# Redesigning a minibinder against BgtE-5845, mutation by mutation

The target is BgtE-5845, a protein from the fungus Blumeria graminis.

Target sequence: MRPFQLLSAIAVFNSLKIVAGESYWDCKGIPILFRTVHAAVELAFTSQPGSISGYPSICRTTPLRTGPDERRQFPLTDTGARWQGGGITYYVEATRDKRHCEVFGTAGGVYKCTLVLRD

Starting binder, 70 residues: PTAEEIIQRMLARIVRMAAAGDPGQAEELEFRITELGYIAFEYARHVDPEFGERQLRELRRVAGEYRARQ

Every structure and every ranking here is computed; no binding has been measured, so "above" and "below" refer to predicted interface scores only.

## Design 1: Arg32Ala + Tyr38Leu + Glu42Asp

The first design changes three residues on the binder's helix 2. Arg32Ala removes a long, charged side chain, Tyr38Leu swaps an aromatic ring with a hydroxyl for a plain greasy chain, and Glu42Asp keeps the negative charge but shortens its reach. It scores level with the starting binder, which stays the best design so far. The model settles on no trustworthy placement for either protein pair, before or after the mutations. No contacts can therefore be read at these positions, and the result has no structural explanation.

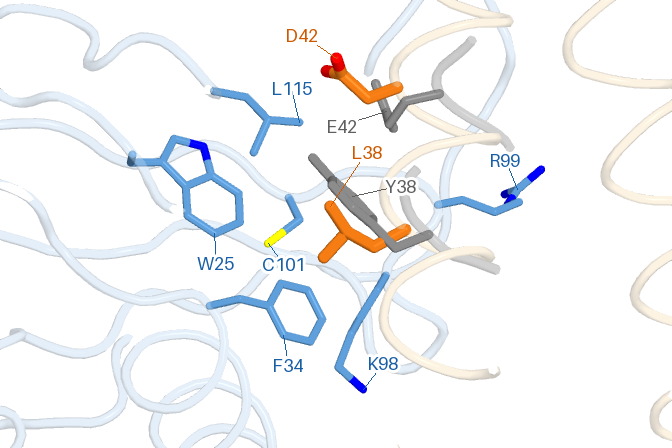
Close-up of Tyr38Leu and Glu42Asp, with the old side chains in gray, the new ones in orange and target residues including Trp25, Phe34, Lys98 and Leu115 in blue. These views use one predicted model apiece and draw its polar contacts as dashes; only those that persist from model to model count as bonds in the text.

## Design 2: Ile7Trp + Glu35Asp + Glu42Gln

This design puts a large aromatic residue on helix 1 with Ile7Trp. On helix 2, Glu35Asp shortens an acid and Glu42Gln replaces an acid with its neutral counterpart. It scores below the starting binder, which is kept. Again neither version has a dependable pose, so the drop cannot be traced to a lost contact or assigned to one of the three mutations.

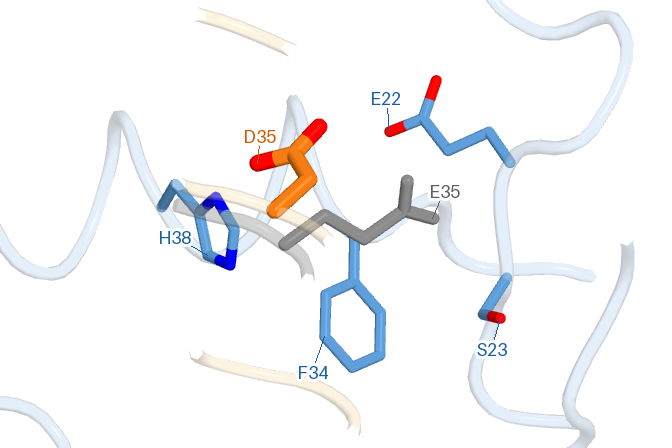
Close-up of Glu35Asp beside target residues Glu22, Ser23, Phe34 and His38.

## Design 3: Gly37Trp

A single mutation replaces Gly37, in the middle of helix 2, with tryptophan. This design scores far above the starting binder and becomes the best design so far. It also comes with a pose the model trusts, in which the side chain of Trp37 hydrogen-bonds to the backbone of the target's Asp97. Glycine has no side chain to offer such a bond, and it tends to loosen helices. A plausible reading is that tryptophan supplies an anchor where there was none, though the starting binder has no reliable pose for a direct comparison.

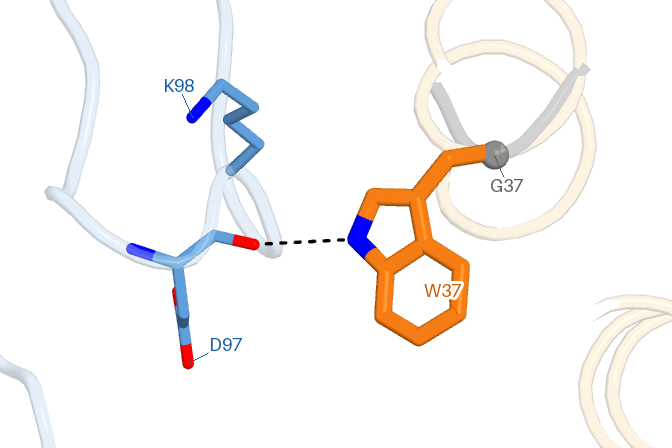
Close-up of Gly37Trp near target residues Asp97 and Lys98, with the old binder laid onto the new pose.

## Design 4: Phe31Tyr + Glu35Leu + Ile39Phe

Three helix 2 residues change together: Phe31Tyr adds a hydroxyl to a ring, Glu35Leu trades an acid for a greasy chain, and Ile39Phe enlarges a hydrophobic residue. The design scores far below the best design so far, which still carries only Gly37Trp. There, Phe31 rests against the target's Glu22, Phe34 and Arg35, while Glu35 hydrogen-bonds to both the backbone and the side chain of Ser23 and lies against Phe34. Ile39 touches Leu117. With the mutations, the model no longer finds a reliable pose. Leucine cannot form the hydrogen bonds of Glu35, which may contribute, but the three changes are not separated.

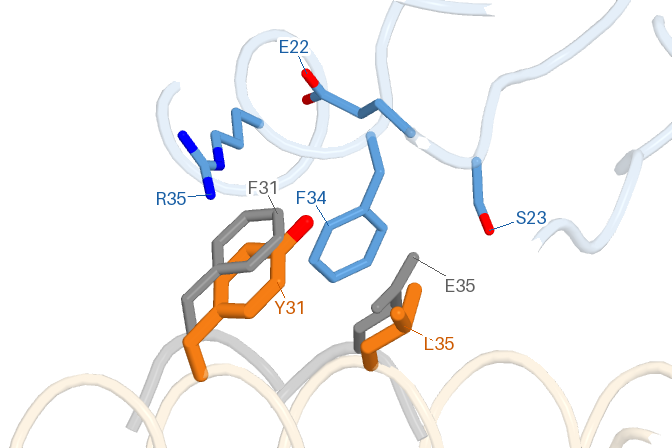
Close-up of Phe31Tyr and Glu35Leu with target residues Glu22, Ser23, Phe34 and Arg35.

## Design 5: Ile6Val + Arg9Tyr + Arg45Ala

Two mutations fall on helix 1, where Ile6Val trims a hydrophobic chain and Arg9Tyr swaps a positive charge for a ring. The third, Arg45Ala, cuts back an arginine on helix 2. The design scores below the best design so far, which is retained. Ile6 originally meets the target's Leu117 and Asp119; valine keeps only Leu117. Arg9 forms a salt bridge with Asp119, whereas Tyr9 has only a glancing contact there. Arg45 hydrogen-bonds to the backbone of Arg99 and lies against His100, and alanine holds on to neither. Losing two positively charged side chains that engage the target probably hurts, but the share of each mutation is unknown.

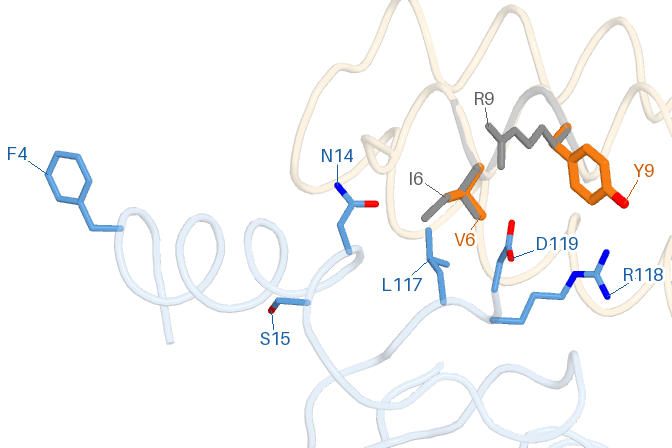
Close-up of Ile6Val and Arg9Tyr with target residues including Leu117, Arg118 and Asp119.

## Design 6: Phe41Asp

Phe41, on helix 2, becomes aspartate, so a bulky aromatic residue gives way to a small acid. The design scores below the best design so far, and the mutation is not carried forward. Phe41 sits against the target's Arg99. Asp41 stays in contact and adds a salt bridge, as opposite charges would suggest. Yet the whole pose shifts: Trp37 loses its hydrogen bond to the Asp97 backbone, Tyr38 loses one to the target's His38, and Glu42 leaves Leu115. Arg45 also ends up near Arg99, positive beside positive. The new salt bridge apparently does not repay those losses.

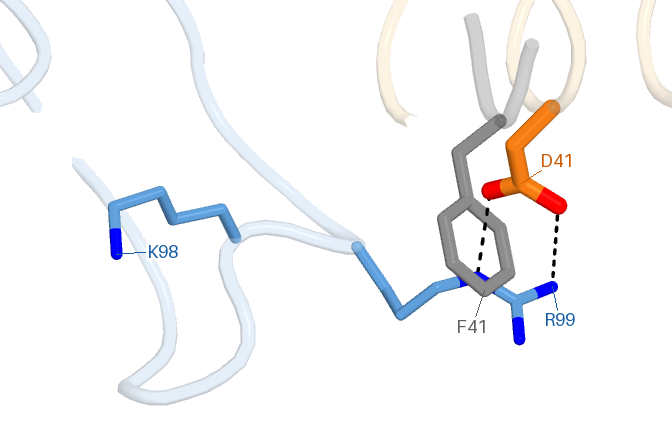
Close-up of Phe41Asp with target residues Lys98 and Arg99.

## Design 7: Phe31Leu + Tyr43His + Arg45Lys

All three mutations are on helix 2. Phe31Leu exchanges an aromatic residue for an aliphatic one, Tyr43His changes one ring for another, and Arg45Lys preserves the positive charge. This design scores about level with the best design so far, which stays in place. Leu31 still rests against Phe34 and Arg35 and reaches the target's His38, though it gives up Glu22. Position 43 has no lasting contact with the target in either version. Lys45 retains the hydrogen bond to the Arg99 backbone but leaves His100. Elsewhere, Tyr38 and Glu42 lose contacts while Thr34 gains one with Lys98. The conservative character of the swaps at 31 and 45 fits the small net effect.

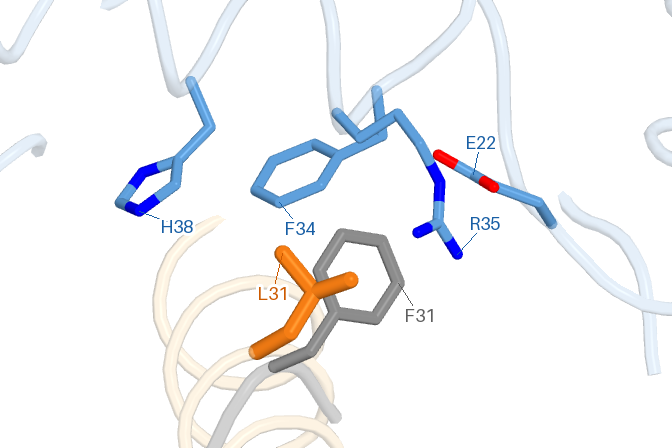
Close-up of Phe31Leu with target residues Glu22, Phe34, Arg35 and His38.

## Design 8: Thr2Val + Arg32Tyr + Arg45Gln

Thr2Val alters the loop at the start of the binder, while Arg32Tyr and Arg45Gln each remove a positive charge from helix 2. The design scores far below the best design so far. Thr2 has no steady contact to lose. Arg32, however, hydrogen-bonds to the backbone of the target's Gly21, and Arg45 to the backbone of Arg99 while also lying against His100. The mutated version has no trustworthy pose, so the fate of these contacts cannot be seen. Replacing both arginines at once is a likely burden, but the design does not show which matters more.

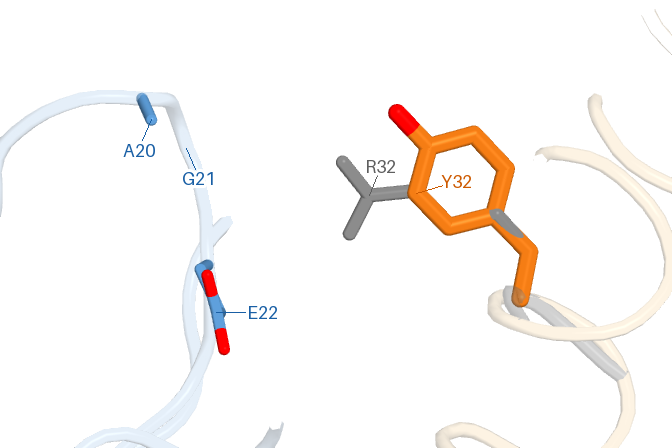
Close-up of Arg32Tyr near target residues Ala20, Gly21 and Glu22, with the variant laid onto the earlier design's pose.

## Design 9: Ala3Val + Arg9Met + Trp37Asp

On helix 1, Ala3Val adds a little bulk and Arg9Met removes a charge. On helix 2, Trp37Asp replaces the tryptophan with a small acid. The design scores far below the best design so far, and its pose is no longer reliable. Ala3 only grazes the target's Leu117, so little is at stake there. Arg9 has its salt bridge with Asp119, which the uncharged methionine cannot make, and Trp37 has its hydrogen bond to the Asp97 backbone. Either loss could contribute; the combination does not tell them apart.

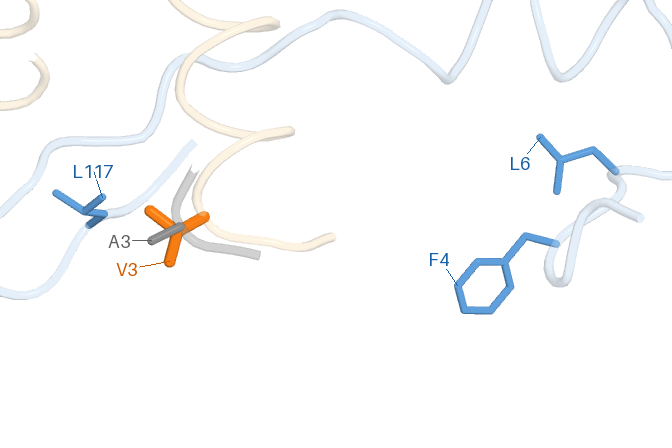
Close-up of Ala3Val with target residues Phe4, Leu6 and Leu117.

## Design 10: Arg32Met

Here Arg32 on helix 2 changes alone, to methionine, which is also long and flexible but has no charge. The design scores far below the best design so far, which is kept. The arginine side chain hydrogen-bonds to the backbone of the target's Gly21. Methionine cannot donate such a bond, and the model finds no dependable pose with it. Because nothing else changes, the drop belongs to this position: length without polarity appears not to be enough.

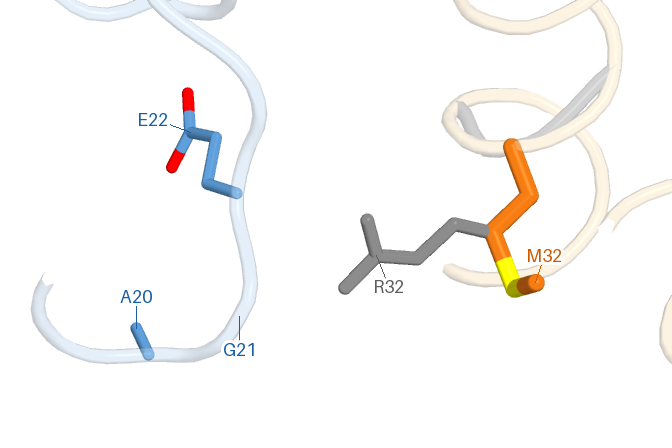
Close-up of Arg32Met near target residues Ala20, Gly21 and Glu22, with the variant laid onto the earlier design's pose.

## Design 11: Glu42Tyr

Glu42, further along helix 2, becomes tyrosine, exchanging an acid for a large ring with a hydroxyl. The design scores far above the previous best and takes its place, so Glu42Tyr now joins Gly37Trp. Glu42 merely rests against the target's Leu115. Tyr42 keeps that contact and adds a hydrogen bond to the Leu115 backbone. Its neighbors gain too: Ile39 reaches Leu115, Phe41 meets Lys98, and Arg45 hydrogen-bonds to the Cys101 backbone. A ring that is both greasy and polar plausibly suits a leucine with an accessible backbone better than a charged acid does.

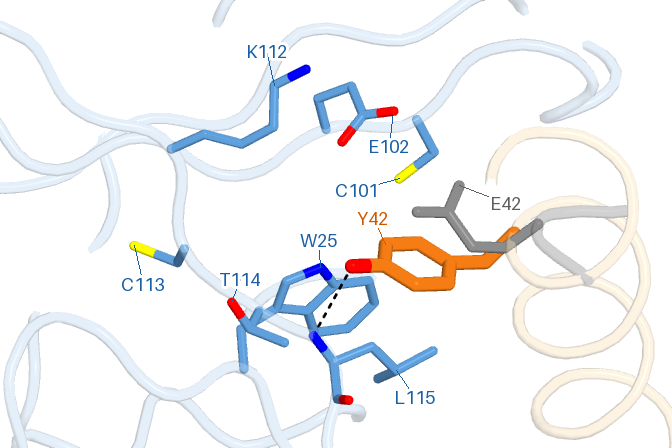
Close-up of Glu42Tyr with target residues including Cys101, Thr114 and Leu115.

## Design 12: Ile39Val

Ile39 on helix 2 is shortened by one carbon to valine. The design scores about level with the best design so far, which is left unchanged. Ile39 touches the target's Leu115 and Leu117, whereas Val39 keeps only Leu117. Both residues are hydrophobic and similar in shape, which may be why the loss of one contact costs so little in the prediction.

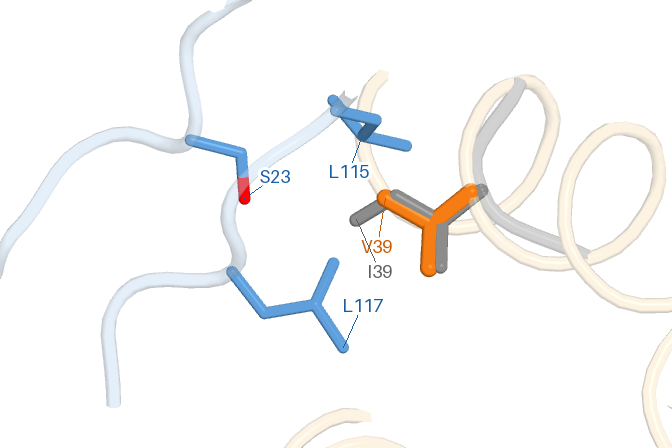
Close-up of Ile39Val with target residues Ser23, Leu115 and Leu117.

## Design 13: Arg45His

Arg45 on helix 2 becomes histidine, a shorter side chain with a weaker hold on positive charge. The design scores far below the best design so far. Arg45 is now heavily engaged: it hydrogen-bonds to the backbones of Arg99 and Cys101, lies against His100 and Cys101, and forms a salt bridge with Glu102. His45 retains only a faint touch on Glu102. Histidine probably lacks the reach and firm charge to replace this network, and as a lone mutation it ties the drop to position 45.

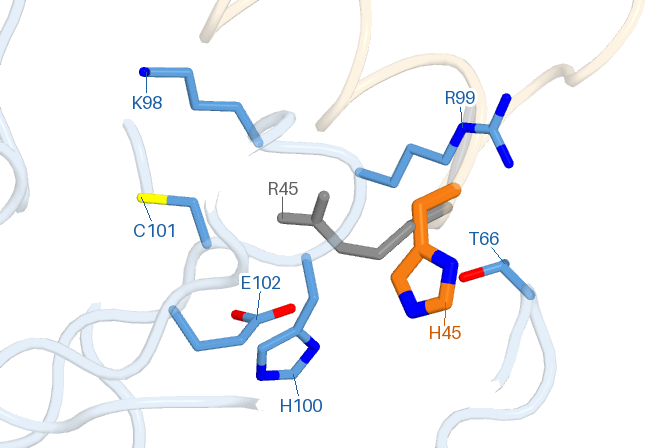
Close-up of Arg45His with target residues including Arg99, His100, Cys101 and Glu102.

## Design 14: Glu35Ser

Glu35 on helix 2 is cut down to serine, which is polar but small and uncharged. This design, too, scores far below the best design so far. Glu35 hydrogen-bonds to the backbone and side chain of the target's Ser23 and lies against Phe34; Ser35 keeps only Phe34. The damage extends along the helix, where Arg32 loses its bond to Gly21, Trp37 its bond to Asp97, and Ile39 its contact with Leu115. Serine is likely too short to hold Ser23.

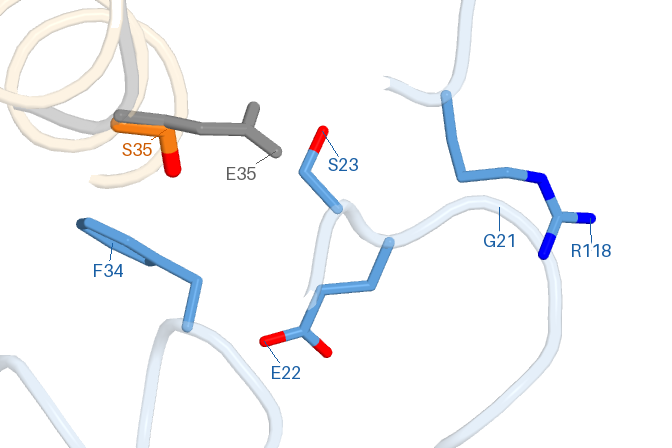
Close-up of Glu35Ser with target residues including Gly21, Glu22, Ser23 and Phe34.

## Design 15: Pro1Tyr + Tyr38Phe + Arg45Tyr

Pro1Tyr places a ring at the binder's first residue, in a loop. On helix 2, Tyr38Phe removes just a hydroxyl, and Arg45Tyr replaces a charged chain with a ring. The design scores far below the best design so far. Position 1 has only slight contact with the target in both versions. Phe38 still lies against Phe34, Lys98 and Cys101, but loses the hydrogen bond to the target's His38, which needs the hydroxyl. Tyr45 touches Arg99 and gives up the hydrogen bonds and the salt bridge of Arg45. Trp37 also loses its bond to Asp97. The loss at position 45 echoes the previous histidine result, but the role of Tyr38Phe remains unresolved.

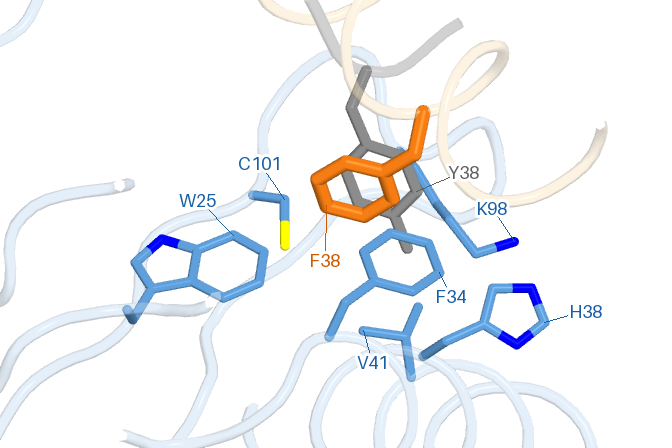
Close-up of Tyr38Phe with target residues including Phe34, His38, Lys98 and Cys101.

## Design 16: Ile39Val + Phe41Asn + Gly64Arg

Ile39Val returns, now joined by Phe41Asn, which puts a small polar residue on helix 2, and Gly64Arg, which adds a positive charge on helix 3. The design scores above the previous best and replaces it, so all three mutations are carried forward. Val39 here keeps both Leu115 and Leu117. Asn41 stays against the target's Arg99 but leaves Lys98, and Arg64 makes no steady contact. The binder's Arg60 also comes close to Arg99, a pairing of like charges that should not help. The contacts do not explain the gain, and it cannot be credited to any one mutation.

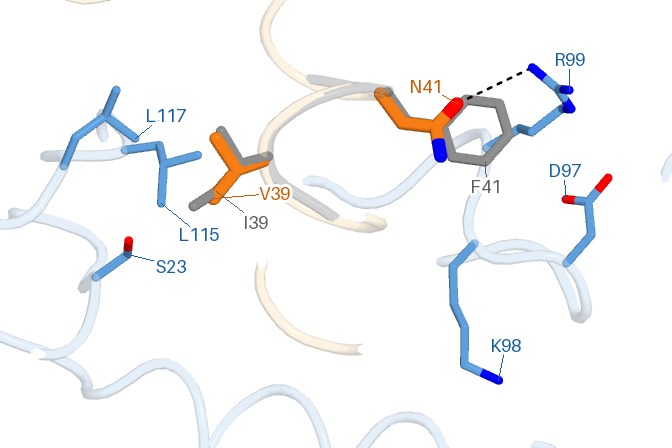
Close-up of Ile39Val and Phe41Asn with target residues including Lys98, Arg99, Leu115 and Leu117.

## Design 17: Glu35Tyr

Glu35 changes once more, this time to tyrosine, a larger residue that can still hydrogen-bond. The design scores below the best design so far, which stands. Tyr35 keeps both hydrogen bonds to the target's Ser23 and its contact with Phe34, and even rests against Ser23. The losses lie nearby: Phe31 leaves Glu22, Arg32 loses its bond to the Gly21 backbone, and Thr34 leaves Phe34. The bulkier ring may disturb its neighbors even while meeting the local need.

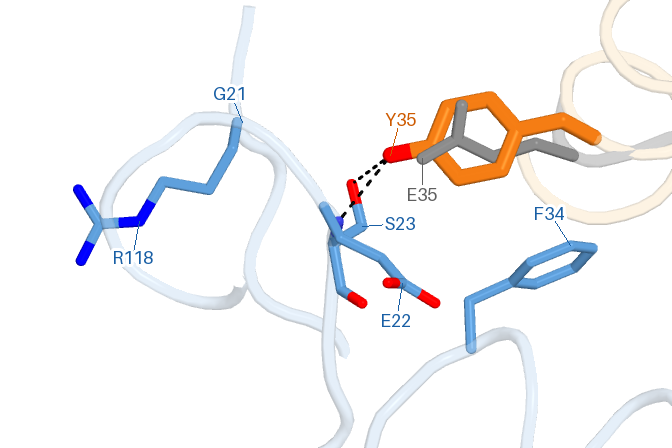
Close-up of Glu35Tyr with target residues including Gly21, Glu22, Ser23 and Phe34.

## The best design overall

Design 16 finishes as the best overall, with a predicted score far above that of the starting binder and a confident computed pose. It carries Gly37Trp, Ile39Val, Phe41Asn, Glu42Tyr and Gly64Arg.

Final binder sequence: PTAEEIIQRMLARIVRMAAAGDPGQAEELEFRITELWYVANYYARHVDPEFGERQLRELRRVAREYRARQ

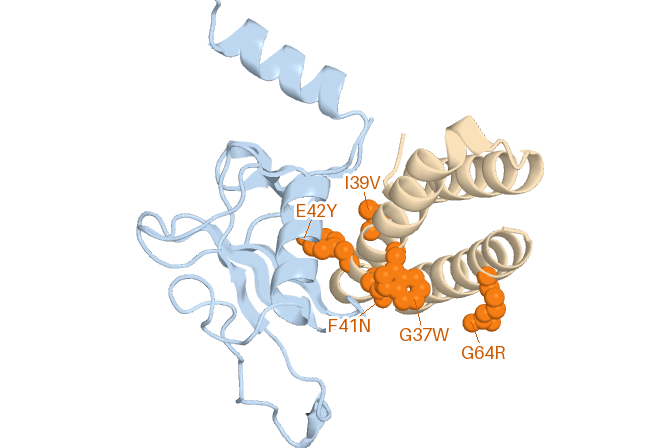
The whole final complex, with the target in pale blue, the binder in pale orange and the side chains that differ from the start as orange spheres.

## What this target wants from a binder

The predictions favor a binder that lays helix 2 across the target and fixes it with polar side chains at several points, with hydrophobic contacts between them. Many of those polar bonds go to the target's backbone, at Gly21, Ser23, Asp97, Arg99, Cys101 and Leu115.

Position 32 favors arginine, which bonds to Gly21; methionine alone is predicted to be far worse. Position 35 favors glutamate, long enough to hold Ser23 without crowding its neighbors: serine loses those bonds, and tyrosine keeps them but disturbs contacts nearby. Position 45 favors arginine, which can serve the Arg99 and Cys101 backbones and pair with Glu102. Histidine alone is far worse there, while lysine is tolerated in one combination tested before Glu42Tyr.

Large aromatic residues with a polar group suit positions 37 and 42, where tryptophan and tyrosine bring the two largest predicted gains. Tyrosine at 38 makes useful-looking contacts with the target's His38 and Phe34, but its replacements were tested only alongside other mutations. Position 39 wants a modest hydrophobic residue facing Leu115 and Leu117; valine and isoleucine look interchangeable, while phenylalanine appears only in a poor combination. Position 31 seems to accept phenylalanine or leucine against Phe34 and Arg35, though that too rests on combined mutations.

On helix 1, Arg9 pairs with the target's Asp119, and both designs that remove it score lower, always with other changes present. Near Arg99, a negative charge is not automatically a benefit: aspartate at 41 gains a salt bridge but shifts the pose, while asparagine sits in the best design without a proven contribution of its own.

The main things to avoid are trading the anchoring polar residues at 32, 35 and 45 for side chains that cannot make the same bonds, and judging a mutation by its own contacts alone. Several of the predicted losses appear at neighboring positions along helix 2, so the helix is best treated as one connected surface.